Mutating a helical minibinder against a soluble adenylyl cyclase-like protein

The starting design is an 86-residue minibinder of four helices, set against a largely helical surface of a soluble adenylyl cyclase-like protein from Sphingobacteriaceae, possibly a single domain of it. All structures and binding outcomes described here are computed, and none has been measured.

Target sequence: MNQTFTKQVIAYLTNRKRELEETILHIDNTIAFLSASSIKPLSASLSSDNEVQQVRDDKRKTKAKLKQENTFSSKFKLDKKIAYVLTKIGNGFKDDIVAELHALQPELDIHKLEKFIAVRLSYLLKIGAIQGRKILRRYEYSLFE

Starting binder sequence: NDSELDEFLKLLEDYDFSEEEAEEIKKNARSLFYVVKLLLKEGIDKKEIIKIIKQLIKEFKEKADGAQAYFYILFLEWLLDWVKKQ

The two are predicted to dock like this:
């Protein structure tokens, strides 16, 4: 009887240990992921106090505009690819930009490309890096001059 | 539910990620999903979890560079919608 109870306790503790180890692994992975995405330099919070940083932030927002891009490379970051297309076509809706990029990289899945472009255009418009005007229910995008 | 996430993660098959990159993305996505489920199970306020996910999406959109970062934005938007339905 005592051996049977001890064996049951050991089995329970072994299983509980395994469950805790899995939880710790997921927690550790999540901490690492969030730290890589959210780490702010300690010195940035301490040294770059107020007045100069606020002025620079305003100037950086003004100067965060996408630049014209006259050449294309498949290795460009997505912002540069969007800048190339908008330089080429002048103005375009999301679907126009997707069609141009898919023509340049036909190996890409057009539906996934559309999702990436939609997210990125929305962001670029929000931060003032590109222009957009609403025509009916659609945005027409362009670079700043 | 892990099957919902696995369905979302099939999108990785259609991108030009290396096997190593794809496995890293899957690992991070699965762990974050597990932790969000754990927080909900432990009674953490759903509104606070939503707030955190929204902040992560904002930070990724502001800093995003490269295909991995754009995929994480898609995942975080999927996760946000999943949490809202709970």
């Amino acid at each position: 009887m005592n051996q049977t109870f001890t064996k049951q306790v050991i089995a329970y503790l072994t299983n509980r240990k395994r469950e805790l180890e899995e939880t710790i692994l997921h927690i550790d992975n999540t901490i690492a992921f969030l730290s890589a995405s959210s780490i702010k330099p300690l010195s940035a919070s301490l040294s770059s106090d107020n007045e100069v940083q606020q002025v620079r932030d305003d100037k950086r927002k003004t100067k965060a505009k996408l630049k014209q891009e006259n050449t294309f490379s498949s290795k460009f970051k997505l912002d540069k690819k969007i800048a190339y297309v908008l330089t080429k076509i002048g103005n375009g809706f999301k679907d126009d930009i997707v069609a141009e990029l898919h023509a340049l990289q036909p190996e890409l899945d057009i539906h996934k490309l559309e999702k990436f472009i939609a997210v990125r255009l929305s962001y670029l418009l929000k931060i003032g890096a590109i222009q957009g005007r609403k025509i009916l229910r659609r945005y027409e995008y362009s670079l700043f001059e | 539910n892990d099957s919902e996430l696995d369905e979302f993660l099939k999108l990785l098959e259609d991108y030009d990620f290396s096997e190593e990159e794809a496995e890293e993305i899957k690992k991070n996505a699965r762990s974050l999903f597990y932790v969000v489920k754990l927080l909900l199970k432990e009674g953490i306020d759903k509104k606070e979890i939503i707030k955190i996910i929204k902040q992560l999406i904002k930070e990724f959109k502001e800093k995003a560079d490269g295909a991995q970062a754009y995929f994480y934005i898609l995942f975080l938007e999927w996760l946000l919608d999943w949490v809202k339905k709970q």

The binder's second helix lies along the target helix running from Thr23 to Leu34. Binder Ser31 hydrogen bonds to target His26 and Asn29, binder Tyr34 hydrogen bonds to Thr23, and binder Val35 rests on His26, Ile27 and Thr30. Further along, binder Asn28, Phe60 and Tyr72 gather around target Phe33, while binder Tyr70 reaches Arg120 on another target helix. Each variant is made from, and compared with, the best design so far, called the incumbent.

The variant L12H+L38E+D65S is disfavored by the calculation. Binder Leu12 and Asp65 have no lasting contact with the target, and Leu38 only grazes target Thr23 and Ile27. The variant cannot be placed with confidence, so its contacts are unknown. Replacing two leucines with polar residues may disturb the binder's own packing, but no single mutation can be blamed.

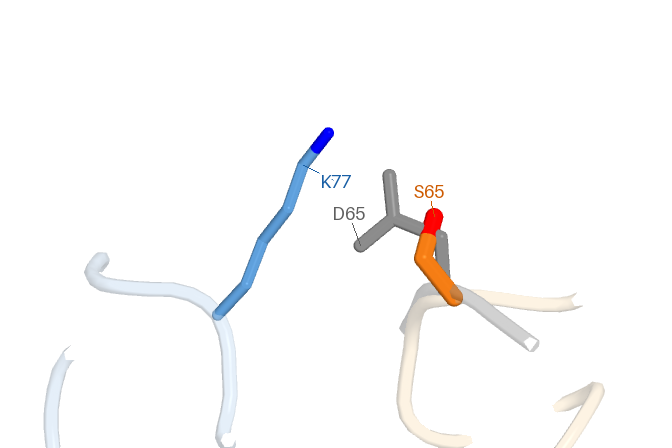
D65S is shown near target Lys77 with the variant laid onto the earlier pose, the old side chain in gray, the new one in orange and target residues in blue. The close-ups each come from a single predicted structure, whose polar contacts are dashed; a bond that most other predictions lack is treated as absent in the text.

With I73M, the modelled interaction is essentially unchanged. Ile73, in the binder's fourth helix, makes no persistent target contact, whereas the longer methionine brushes target Arg120 and Tyr123. The pose shifts and binder Lys27 leaves target Asn29. The starting design remains the incumbent.

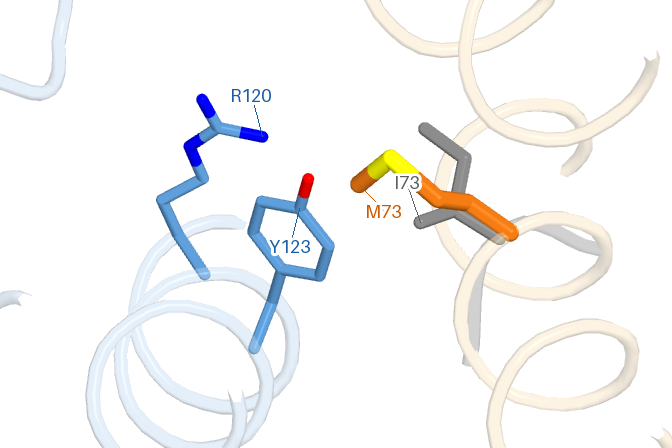
I73M is shown beside target Arg120 and Tyr123, with the old binder laid onto the new pose.

S31Y makes the modelled interaction much weaker. Binder Ser31 sits close against the target helix, hydrogen bonding to His26 and Asn29, with a backbone hydrogen bond also linking it to Thr30. No reliable pose emerges with tyrosine. The likely reason is that an aromatic ring cannot fit the space that serine occupies, nor put its hydroxyl in the same place.

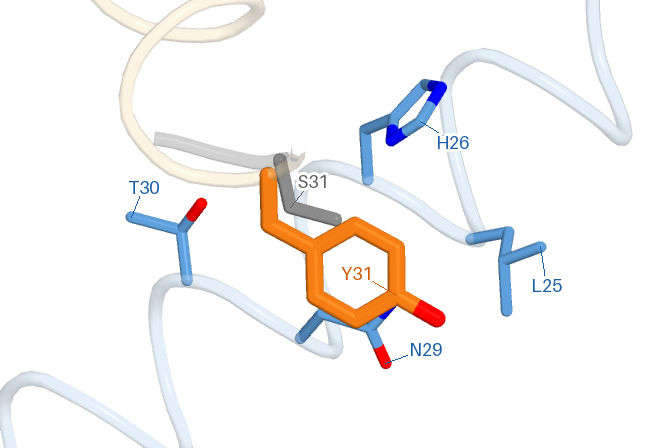
S31Y is shown with target Leu25, His26, Asn29 and Thr30, the variant laid onto the earlier pose.

The calculation strongly disfavors L11F+L32R+K61E, which also yields no trustworthy pose. Binder Leu11 and Lys61 have no stable hold on the target, and Leu32 lightly touches target Thr30 and Phe33. A long, charged arginine may suit that partly nonpolar spot poorly, although the larger ring at position 11 or the charge reversal at 61 could equally be responsible.

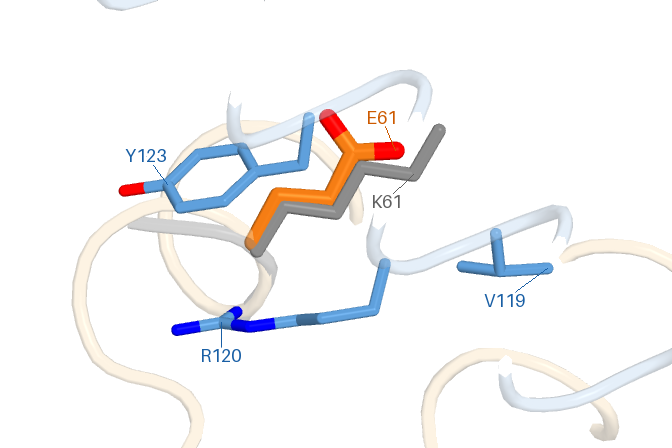
K61E is shown with target Val119, Arg120 and Tyr123, the variant laid onto the earlier pose.

G66S is favored by the calculation and becomes the incumbent. Gly66, in the loop before the binder's fourth helix, has no regular target contact, and serine only skims target Tyr123. The larger change is a shift in pose that engages the binder's first helix: Leu11 packs against target Phe116, Glu13 forms a backbone hydrogen bond with target Lys77, and the backbone of Asp14 bonds to that of target Leu78. Binder Lys27 loses target Asn29. Serine is less flexible than glycine and may help indirectly, by restricting the loop.

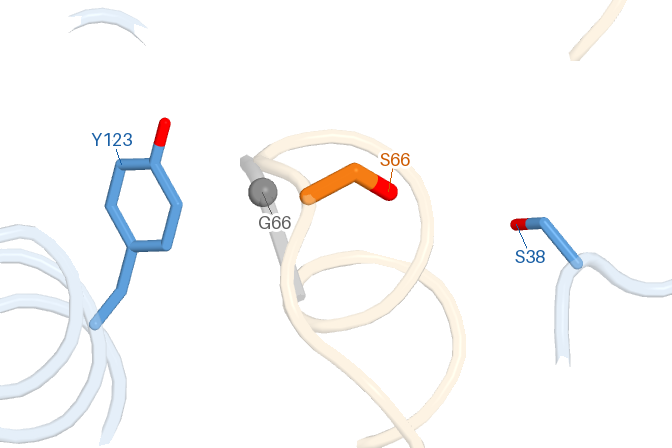
G66S is shown with target Ser38 and Tyr123, the old binder laid onto the new pose.

With A67S, the modelled interaction gets much stronger, and the mutation is carried forward. Ala67, at the start of the binder's fourth helix, lies against target Tyr123. Serine preserves that packing and adds a hydrogen bond to target Arg120. Its hydroxyl offers the arginine a partner with very little added bulk, which plausibly accounts for the gain.

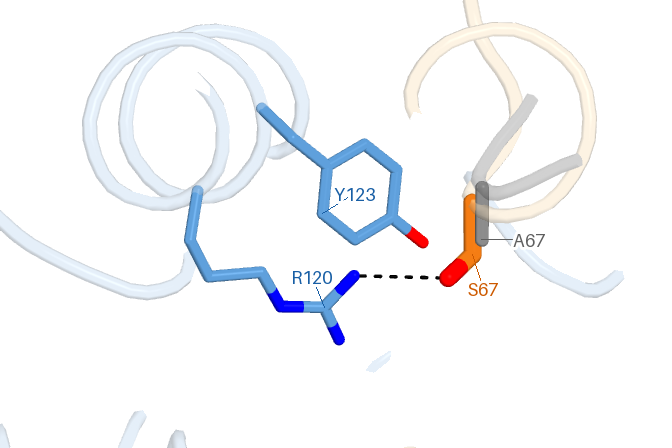
A67S is shown beside target Arg120 and Tyr123.

Y34F makes no appreciable difference to the calculation and is not adopted. Phenylalanine at binder position 34 still covers target Thr23 and His26 but lacks the hydroxyl that bonds to Thr23. The ring therefore seems to matter more than the hydrogen bond, perhaps because water can serve the threonine equally well.

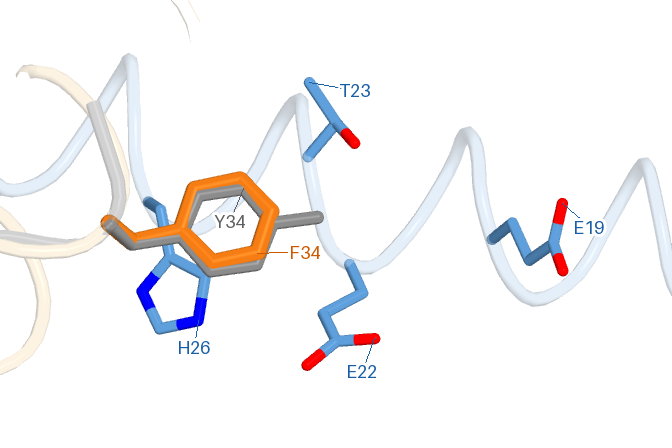
Y34F is shown with target Glu19, Glu22, Thr23 and His26.

The modelled interaction gets stronger with D14Q+K47Q+D65T, which takes over as incumbent. At binder position 14, glutamine keeps the backbone bond to target Leu78 and the packing on Phe116, and adds a hydrogen bond to target Lys81, presumably through its longer reach. Position 47 stays clear of the target. In the binder's loop, Asp65 glances off target Arg60, Tyr123, Lys126 and Ile127, whereas Thr65 settles on Leu42, and binder Ala64 loses a backbone hydrogen bond to Lys126. Either new contact could contribute, and their effects cannot be separated.

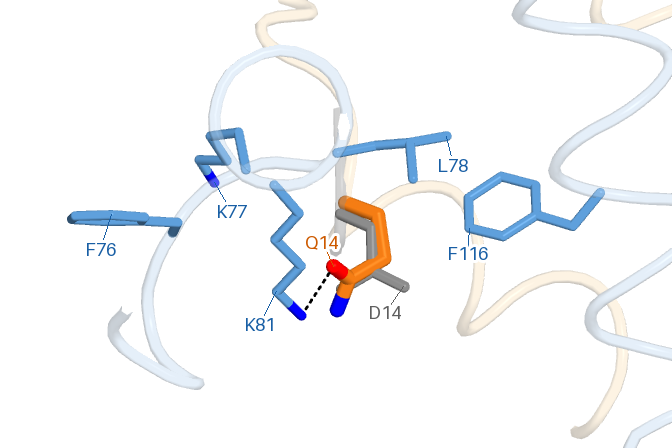
D14Q is shown with target Phe76, Lys77, Leu78, Lys81 and Phe116.

Y15T+N28V+S67W is heavily disfavored by the calculation. Binder Tyr15 spans target Phe116 and Arg120, but the smaller threonine reaches only Phe116. Valine at binder position 28 meets target Phe33 as asparagine does. Trp67 spreads over target Val119, Arg120 and Tyr123 but gives up the serine's hydrogen bond. Elsewhere, binder Leu32 trades a backbone bond to target Thr30 for packing on Thr30 and Phe33, Ala64 regains Lys126, and Thr65 leaves Leu42. Two of the mutations undo interactions with Arg120, a possible cause of the decline, though none is isolated here.

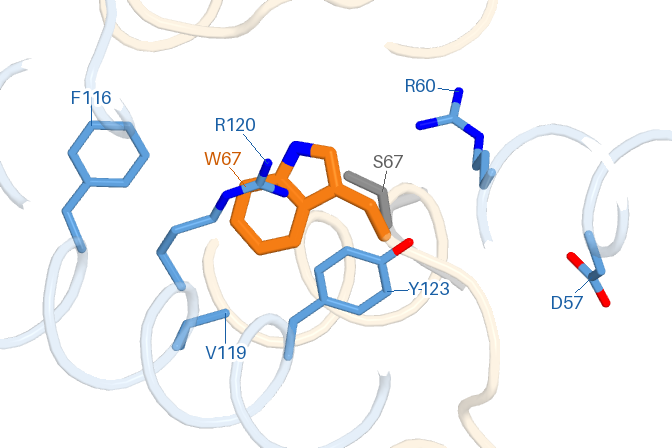
S67W is shown with target Asp57, Arg60, Phe116, Val119, Arg120 and Tyr123.

Q14E leaves the modelled interaction about where it was. Glutamate converts the hydrogen bond with target Lys81 into a salt bridge and retains the Leu78 and Phe116 contacts, while binder Thr65 slips off target Leu42. Pairing the charges brings no evident net benefit, possibly because a carboxylate is costly to remove from water. Gln14 stays.

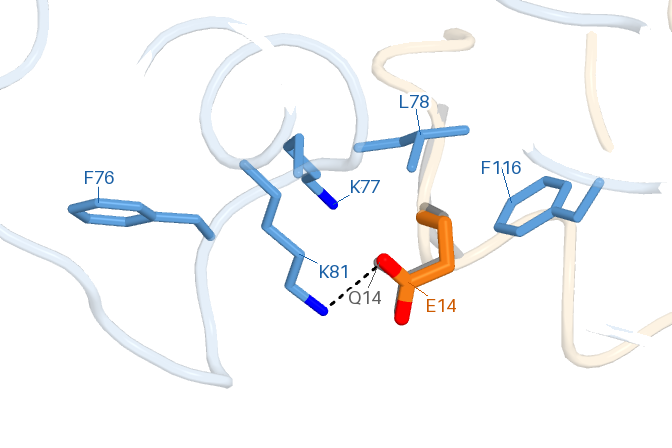
Q14E is shown with target Phe76, Lys77, Leu78, Lys81 and Phe116.

The calculation favors K63N+Y72N+E77M, making it the new incumbent. At the end of the binder's third helix, Lys63 faintly contacts target Ser38, Lys40 and Leu42, and asparagine is similarly peripheral at Ser37, Ser38 and Lys40. Binder Asn72 remains against target Phe33 despite losing the ring. Binder Glu77 only skirts target Val119, but methionine packs against both Val119 and Lys115. Binder Phe60 also gains target Leu34, while Lys27 and Thr65 lose their contacts with Asn29 and Leu42. Methionine suits a valine and the hydrocarbon stem of a lysine, and removing Lys63 may ease repulsion from target Lys40, but the gain belongs to the combination.

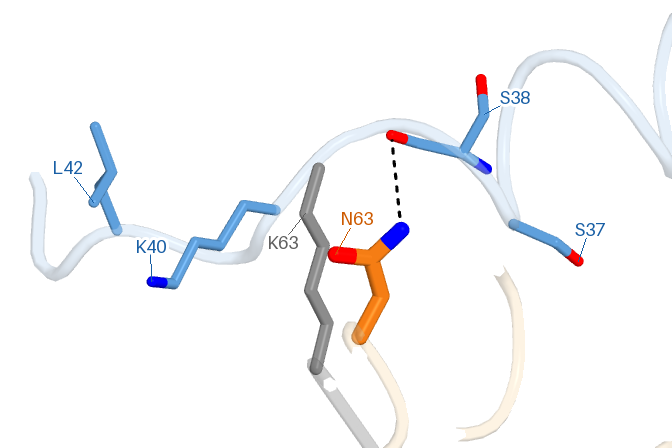
K63N is shown with target Ser37, Ser38, Lys40 and Leu42.

E13V is neither favored nor disfavored by the calculation. Position 13, in the binder's first helix, engages target Lys77 through a backbone hydrogen bond, which valine preserves. The glutamate's charge appears dispensable, and the incumbent stands.

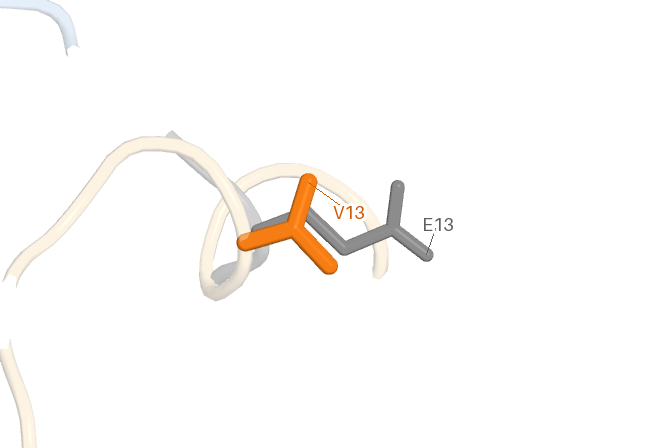
E13V is shown, with no target residue near enough to be drawn.

For E13I, the modelled interaction again holds steady, and the mutation is not kept. Isoleucine maintains the backbone bond to target Lys77, and its additional nonpolar surface finds nothing on the target to pack against.

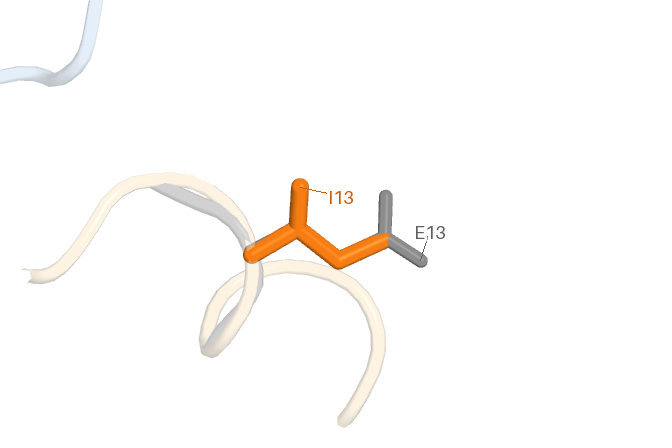
E13I is shown without target residues, as none lies close enough.

E13D has no clear effect on the calculation. Aspartate keeps the negative charge on a shorter side chain, and the bond to target Lys77 persists. Acidic and nonpolar residues thus behave alike here, as expected of a contact made through the main chain. Glu13 is retained.

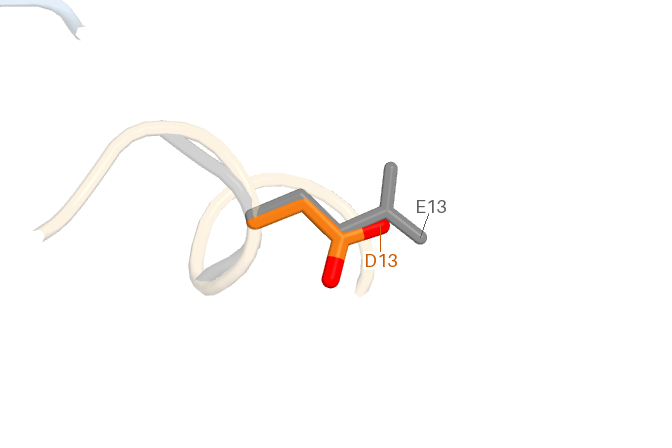
E13D is shown, with no target residue within drawing range.

Under S67I, the modelled interaction weakens sharply. Isoleucine packs against target Arg120 and Tyr123 but cannot make the serine's hydrogen bond. Binder Gln14 and Tyr15 also come away from target Phe116, and binder Phe60 from target Leu34, suggesting that the branched side chain disturbs the wider fit. Together with the alanine and tryptophan variants, this points to a preference for a small, hydrogen-bonding residue. Ser67 remains.

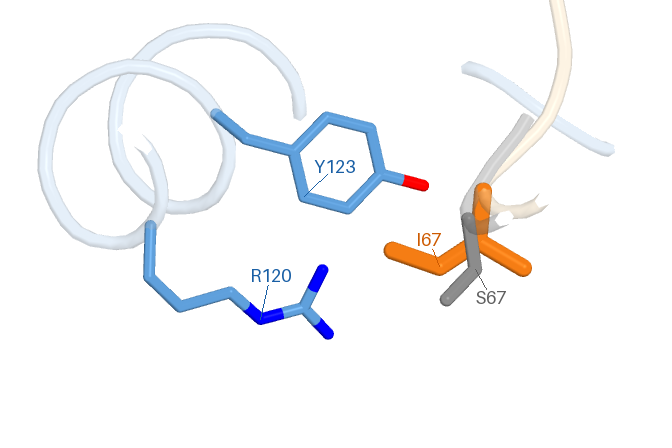
S67I is shown beside target Arg120 and Tyr123.

Y34F, made on the present incumbent, leaves the modelled interaction much the same. Binder Tyr34 now also touches target Glu22. Phenylalanine loses this contact and the hydrogen bond to Thr23 but stays packed on Thr23 and His26, again suggesting that the ring does the useful work. The tyrosine is kept.

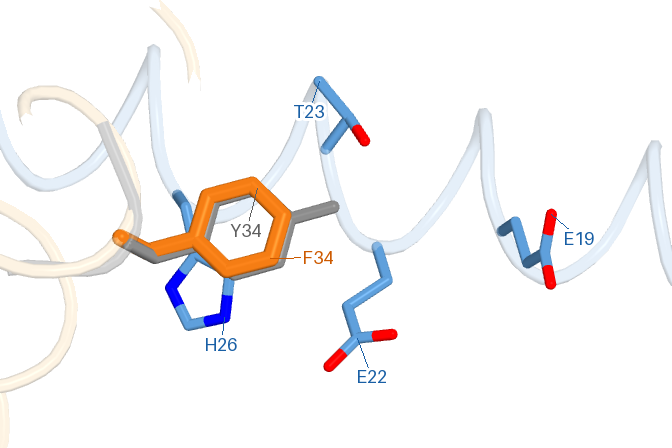
Y34F is shown on this incumbent with target Glu19, Glu22, Thr23 and His26.

The best design overall is D14Q+K47Q+K63N+D65T+G66S+A67S+Y72N+E77M. The calculation favors it greatly over the starting design and predicts its interface with confidence.

Final binder sequence: NDSELDEFLKLLEQYDFSEEEAEEIKKNARSLFYVVKLLLKEGIDKQEIIKIIKQLIKEFKENATSSQAYFNILFLMWLLDWVKKQ

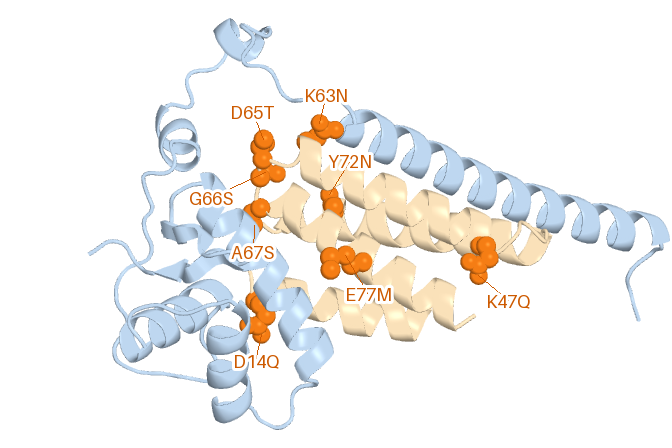
The final complex is shown with the target in pale blue, the binder in pale orange and the side chains that differ from the start as orange spheres.

The predictions favor a binder that holds two parts of this target at once. Along the target helix from Glu22 to Ser37, they favor a small polar residue at binder position 31, where serine bonds to His26 and Asn29, and accept either tyrosine or phenylalanine at 34. Binder Val35, Leu56 and Phe60, which were not varied, supply nonpolar packing along the same helix.

On the target helix from Lys115 to Lys126, the clearest preference is for serine at binder position 67, bonding to Arg120 beside Tyr123, with serine also preferred to glycine at 66. Binder Leu11, Tyr15, Tyr70, Leu74 and Met77 cover this helix with nonpolar and aromatic side chains, and binder Asp81 pairs with Lys115, although their individual contributions are untested. The neighboring target loop at Lys77 and Leu78 is held by backbone hydrogen bonds from binder positions 13 to 15, with 13 accepting acidic or nonpolar residues and 14 glutamine or glutamate. The predictions argue most firmly against bulk at positions 31 and 67, and suggest caution, on the evidence of combined mutations only, in shrinking Tyr15 or placing charges at Leu32 and Leu38.